# Side-chain swaps in a minibinder against a HicA family toxin

The target was a type II toxin-antitoxin system HicA family toxin from Spirochaetales.

Target sequence: MPSKLTKLIQKMQSQPNNISFDELCYVLEHIGCVKHATGGSHFVFKIPNASLMLSVPKHKPVKATYIRQAFKIFSLEEKLDEED

Starting minibinder: SKEHKKLAEIMKQFFKELRELRKKVSKKKFIKILKLYIEPFKQSEKDSKDPVEKRIYRSVIRELEKMLKAAEAEQ

Backbone model:
């Protein structure tokens, strides 16, 4: 049985147009991102002490392009491979 | 403002971390990493509703492109 994190990463891959902002936050925070409120129109998700980050608009819905970018930047495909 | 200062500080730290990463990975891998970030920041700049935030993203894009050109010119 895949974990909640694994199921959401699978959903990001198969349904990038159907990911809520809260689902994205759950995934990114559970892989180690800190969510920074910078006061503008975006949140910044960043892994501490690493050059891994993504700026995401505060306004909903979250465009699929940001979901695909998160998948690439944070190597989420590798997280799926770790299930086994 | 204070909020824009925070964004600028995060970006400054990101570039510090990129410069350190260059020392740990091959040139070829570093070029791939730089290319990975250019389009997301272009998308963020396009979607931003804050003029100062947009200018910060533009500055980040210019710096990434400068680093990319420098890396591609290395032998």
């Amino acid at each position: 049985m895949p974990s909640k994190l694994t199921k959401l990463i699978q959903k990001m891959q198969s349904q990038p147009n159907n990911i809520s902002f809260d689902e994205l936050c759950y995934v990114l925070e559970h892989i180690g991102c800190v969510k920074h409120a910078t006061g503008g129109s975006h949140f910044v998700f960043k892994i501490p002490n690493a050059s891994l980050m993504l700026s995401v608009p505060k306004h909903k819905p979250v465009k699929a392009t940001y979901i695909r970018q998160a998948f690439k930047i944070f190597s989420l495909e590798e997280k799926l491979d770790e299930e086994d | 403002s204070k909020e824009h200062k925070k964004l600028a500080e995060i970006m400054k730290q990101f570039f510090k971390e990129l410069r350190e990463l260059r020392k740990k990975v091959s040139k070829k891998k570093f070029i791939k990493i730089l290319k990975l970030y250019i389009e997301p920041f272009k998308q963020s700049e396009k979607d931003s509703k804050d003029p100062v935030e947009k200018r910060i993203y533009r500055s980040v894009i210019r710096e990434l492109e400068k680093m990319l050109k420098a890396a591609e010119a290395e032998q």

All structures and binding outcomes here came from computed models, and none was measured.

## 1. E17Q

We began with E17Q, in the binder's first helix, and predicted binding was essentially unchanged. Glu17 had formed a salt bridge with the target's Lys46. Glutamine replaced it with a hydrogen bond and still lay against target residues Asn49, Ala50 and Ser51, though it lost the bond to the Ala50 backbone. So the charge seemed dispensable. The starting design remained the parent, the best design so far.

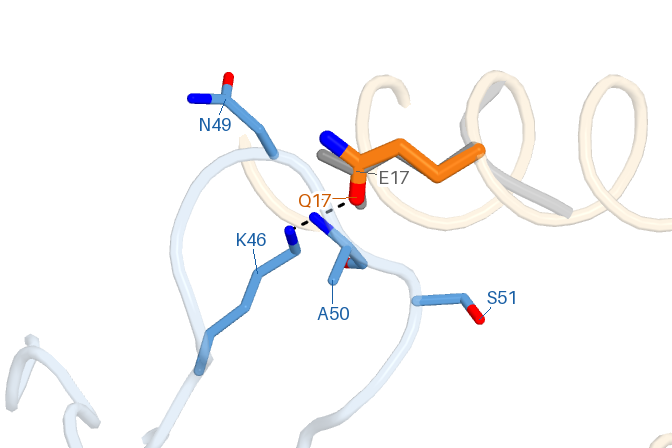
E17Q, with the old side chain in gray, the new one in orange, and target residues Lys46, Asn49, Ala50 and Ser51 in blue. The close-ups each come from a single predicted structure, whose polar contacts are dashed; the description keeps to bonds found in a majority of the models.

## 2. I10E and F14L

This mutant paired I10E with F14L, and the predicted loss was large. In the parent's first helix, Ile10 rested on the target's His36, and Phe14 covered its Ser51 and Met53. The mutant could not be placed reliably on the target, so we had no new contacts to read. Burying a charge or shrinking an aromatic side chain could each have been responsible. Neither swap was kept.

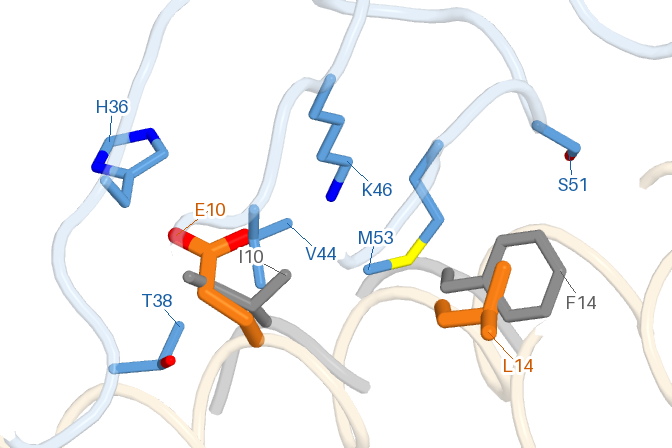
I10E and F14L, with target residues His36, Thr38, Val44, Lys46, Ser51 and Met53.

## 3. K49F

For K49F, in the loop between the binder's second and third helices, the predicted effect was neutral. Lys49 had hydrogen-bonded to the target's Ser41 through its own backbone, and phenylalanine did the same. The ring also leaned on the target's Ser41 and His59, but that added contact brought no clear benefit, and the parent stayed.

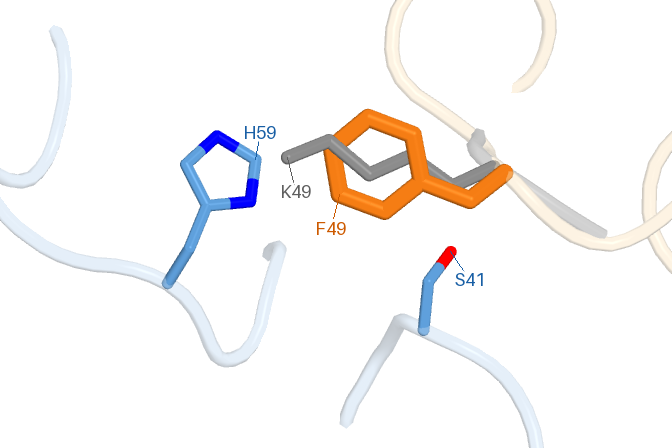
K49F, with target residues Ser41 and His59.

## 4. Y57F

Y57F, in the binder's third helix, was expected to enhance affinity. Tyr57 had sat against the target's His42 and Ser55, hydrogen-bonding to the serine. Phenylalanine kept the packing and gave up the bond. Why might that help? A partly buried hydroxyl has to shed water, and perhaps this bond did not repay the cost. Contacts also shifted elsewhere, with binder His4 reaching target Gly39, although that had happened with the neutral E17Q too. This mutant became the parent.

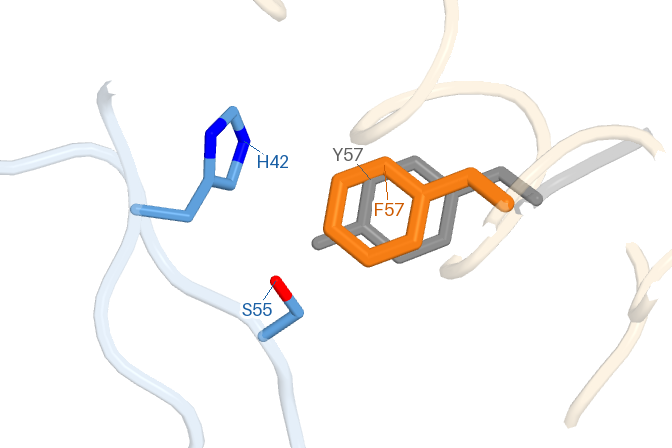
Y57F, with target residues His42 and Ser55.

## 5. I10L

Back in the first helix, I10L left predicted binding about where it was. Leucine touched the target's His36, as isoleucine had, and reached Val44 as well. The two side chains match in size and are both hydrophobic, which suggested that the exact branching mattered little on this target strand. We stayed with the Y57F parent.

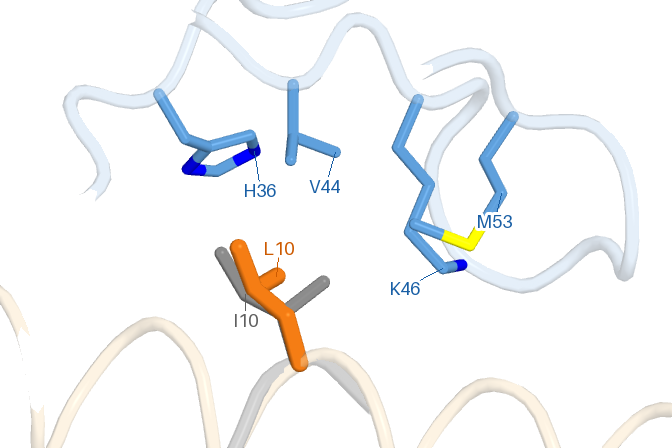
I10L, with target residues His36, Val44, Lys46 and Met53.

## 6. K6N

One helical turn earlier, K6N gave no appreciable predicted gain or loss. Binder Lys6 only grazed the target's His36 in this parent, and asparagine only grazed His36 and Ala37. With so little contact, neither length nor charge seemed to count for much. The swap was not carried forward.

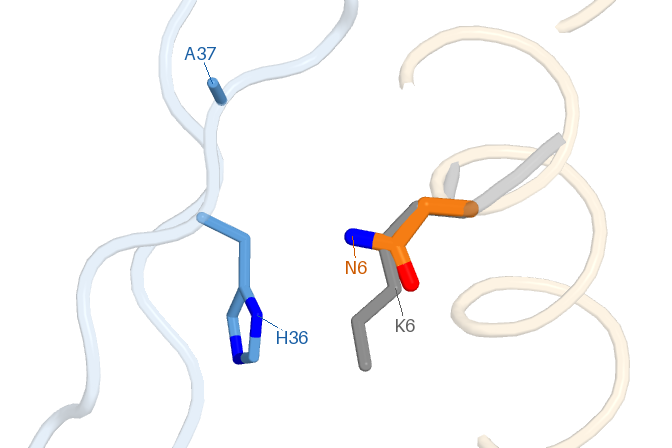
K6N, with target residues His36 and Ala37.

## 7. F14D and L21T

With F14D and L21T together, predicted binding was much weaker. Aspartate at binder position 14 made a salt bridge with the target's Lys46 and still touched Met53, but lost the ring's contact with Ser51. Farther along the first helix, position 21 just brushed that serine, as either leucine or threonine. A salt bridge may have been poor compensation for a broad nonpolar surface, though we could not separate the swaps. Both were dropped.

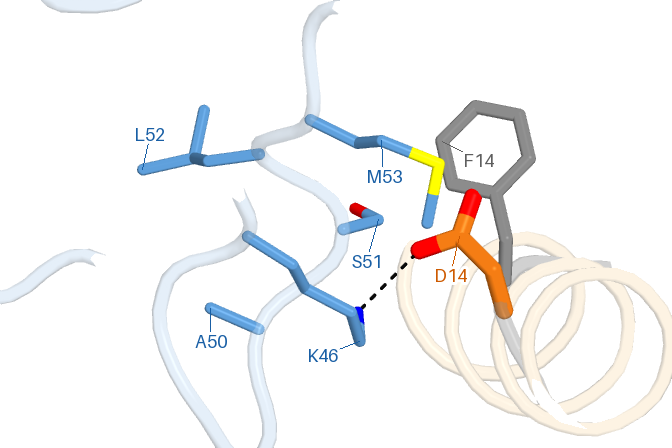
F14D, with target residues Lys46, Ala50, Ser51, Leu52 and Met53.

## 8. E3K and I10T

The combination of E3K and I10T was expected to reduce affinity sharply. Near the binder's N-terminus, Glu3 had lain against target Ala37 and Gly39, whereas lysine skimmed Thr38 and Gly39. Threonine at position 10 lost the target's His36 and hardly reached Val44 and Lys46. The charge reversal, the smaller and more polar threonine, or both could have loosened the first helix. The parent stood.

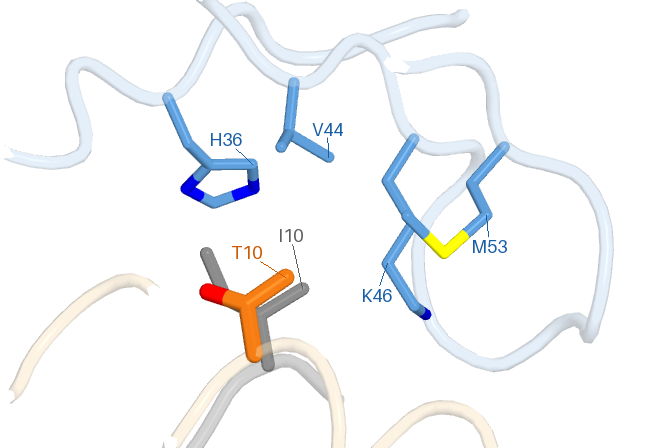
I10T, with target residues His36, Val44, Lys46 and Met53.

## 9. D50N and E53Q

Here D50N and E53Q turned two acids into amides, and the predicted effect was strongly negative. In the binder's loop, Asp50 had touched target Gly40, while asparagine found no lasting partner. In the third helix, Glu53 had hydrogen-bonded to target Thr38, Ser41 and His42, including the backbones of the latter two. Glutamine held only Thr38. A carboxylate accepts hydrogen bonds at both oxygens, which probably suited this site, but D50N may have shared the blame. We kept neither.

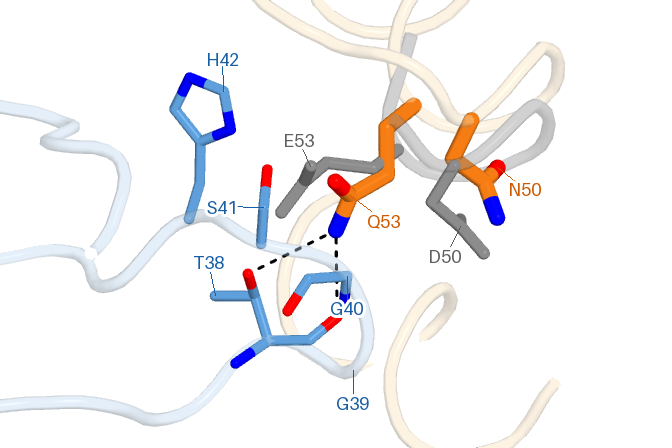
E53Q and D50N, with target residues Thr38, Gly39, Gly40, Ser41 and His42.

## 10. I10Q

I10Q on its own produced a large predicted loss. Glutamine still lay against the target's His36 and even added a hydrogen bond to it, so lost contacts did not explain the result. But recall that leucine was tolerated here, while the mutants carrying glutamate or threonine fared badly. The likeliest reading was that binder position 10 needed a hydrophobic side chain, and Ile10 stayed.

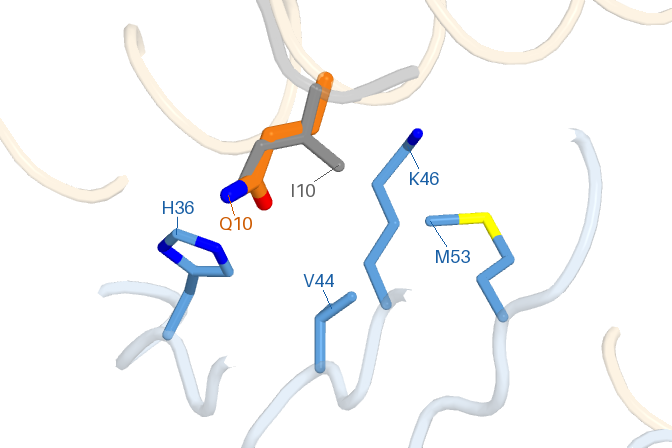
I10Q, with target residues His36, Val44, Lys46 and Met53.

## 11. E17D and L21F

Predicted binding was weaker when E17D was combined with L21F. The shorter acid at binder position 17 preserved the salt bridge to target Lys46, the bond to the Ala50 backbone and the surrounding packing. Phenylalanine at 21 made the same marginal contact with target Ser51 as leucine. The contacts therefore offered no explanation, although aspartate is generally less comfortable in a helix than glutamate. The pair was set aside.

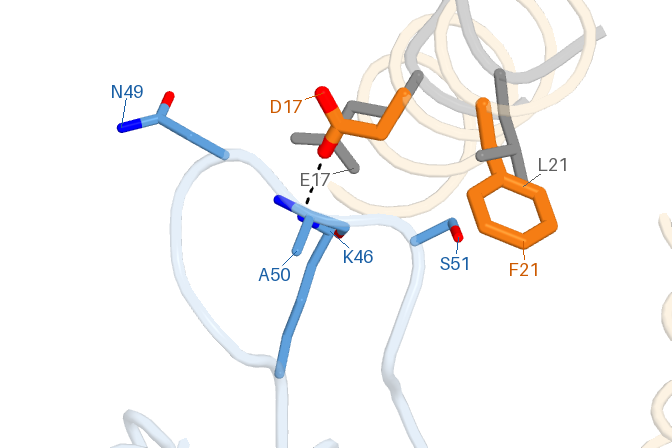
E17D and L21F, with target residues Lys46, Asn49, Ala50 and Ser51.

## 12. F41V

In the binder's second helix, F41V was expected to reduce affinity substantially. Phe41 had pressed against the target's Met53, and valine made no consistent contact with the target. Aromatic rings pair well with methionine's polarizable side chain, and valine was probably too short to reach it. The parent kept its phenylalanine.

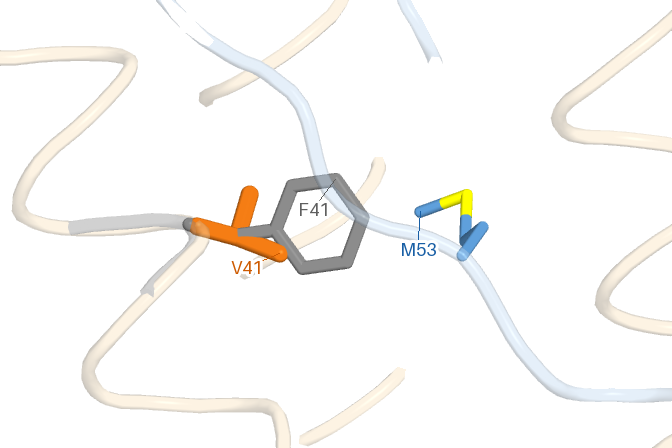
F41V, with target residue Met53.

## 13. Y37L

The predicted effect of Y37L, also in the second helix, was negative. Tyr37 had hydrogen-bonded to the target backbone at Ser51 and Met53 while packing against Met53 and Ile73. Leucine, shorter and without a polar tip, scarcely met Ser51 and Met53. Binder residues 17 and 18 picked up hydrogen bonds nearby, but these apparently did not make up the difference. The swap was discarded.

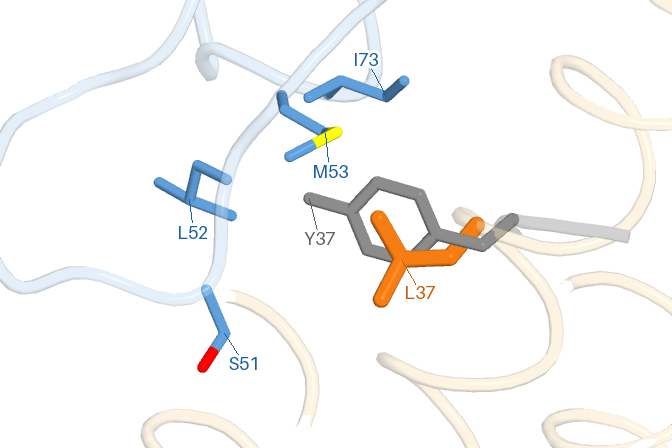
Y37L, with target residues Ser51, Leu52, Met53 and Ile73.

## 14. F41Y

F41Y added a single hydroxyl and brought a predicted loss, though a milder one than valine had. The binder's ring stayed on target Met53, and the hydroxyl bonded to Ser55. Notice the echo of position 57: at both sites, phenylalanine was favored over a tyrosine bonded to that same serine. Burying a hydroxyl there may have cost more than it returned. Phe41 was retained.

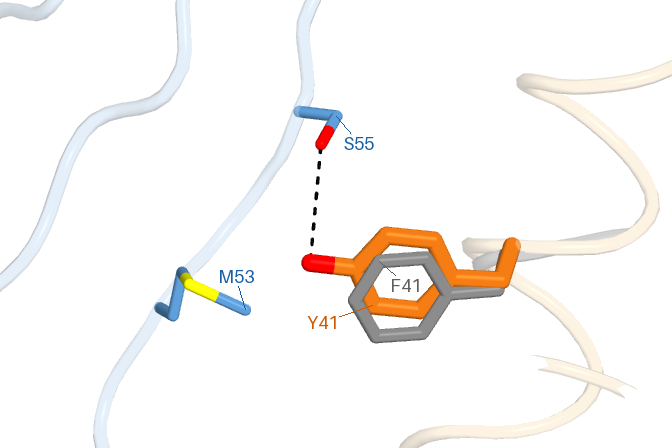
F41Y, with target residues Met53 and Ser55.

## 15. E53P

With E53P, predicted binding was far weaker. Proline made no stable target contact, so the binder lost Glu53's hydrogen bonds to target Thr38, Ser41 and His42. Binder Ser44 also let go of His42. This fitted the earlier suspicion that the carboxylate anchored this region, although proline could also have distorted the third helix. The parent was unchanged.

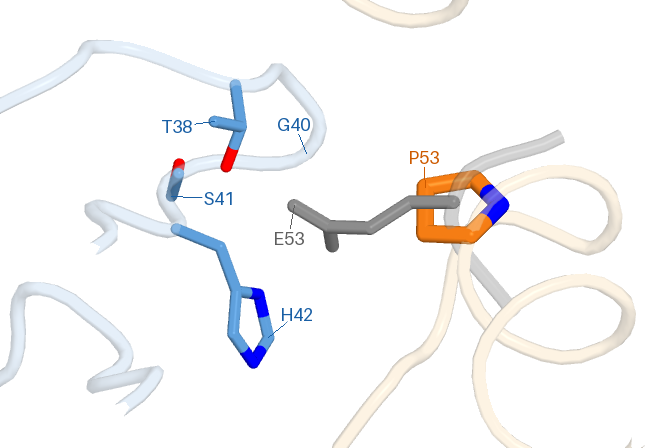
E53P, with target residues Thr38, Gly40, Ser41 and His42.

## 16. Y37K and P40H

Y37K and P40H, both in the binder's second helix, together gave a predicted gain. Pro40 had touched the target's Gln69 and Ile73. Histidine kept those and extended to Leu54, Ser55 and Tyr66, hydrogen-bonding to Gln69 and the Ser55 backbone. Lys37 gave up tyrosine's packing and its bond to target Met53, but kept the Ser51 backbone bond that leucine had lacked. Histidine bridging the target's strand and helix was a plausible explanation, as was removing a proline from a helix, but neither swap was tested alone. Both were carried forward.

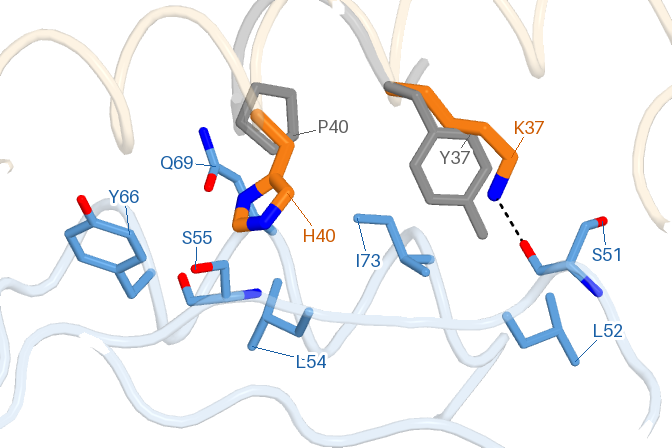
P40H and Y37K, with target residues Ser51, Leu52, Leu54, Ser55, Tyr66, Gln69 and Ile73.

## What this target wants from a binder

The best design overall carried Y57F, Y37K and P40H. Its predicted binding was much stronger than the starting design's, and its interface was modelled with confidence.

Final minibinder: SKEHKKLAEIMKQFFKELRELRKKVSKKKFIKILKLKIEHFKQSEKDSKDPVEKRIFRSVIRELEKMLKAAEAEQ

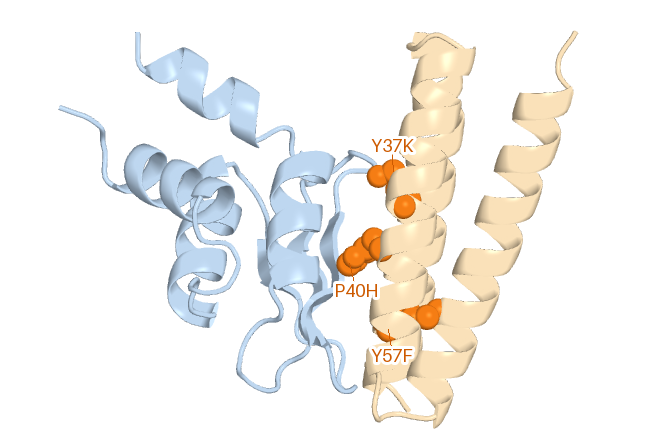
The final complex, with the target in pale blue, the binder in pale orange and the side chains that differ from the start as orange spheres.

So what did the predictions favor? They favored nonpolar cover over the target's strands: isoleucine or leucine at binder position 10 against His36, phenylalanine at 41 against Met53, and phenylalanine at 57 against His42 and Ser55. Phe14 probably belonged with these, though it was never changed alone.

The favored polar groups tended to reach the target's backbone. Glu53 held target Ser41 and His42, and His40 bonded at Ser55, in partnership with Lys37 at Ser51. Binder Gln43, Ser44 and Asp47 also made polar contacts, but went untested. Positions 6 and 49 tolerated the swaps tried, and position 17 accepted glutamine.

The predictions argued against polar side chains at 10, valine at 41, leucine at 37, proline at 53, and tyrosine hydroxyls aimed at the target's Ser55. Above all, they gave no reason to trade a well-placed nonpolar side chain for an extra hydrogen bond or salt bridge.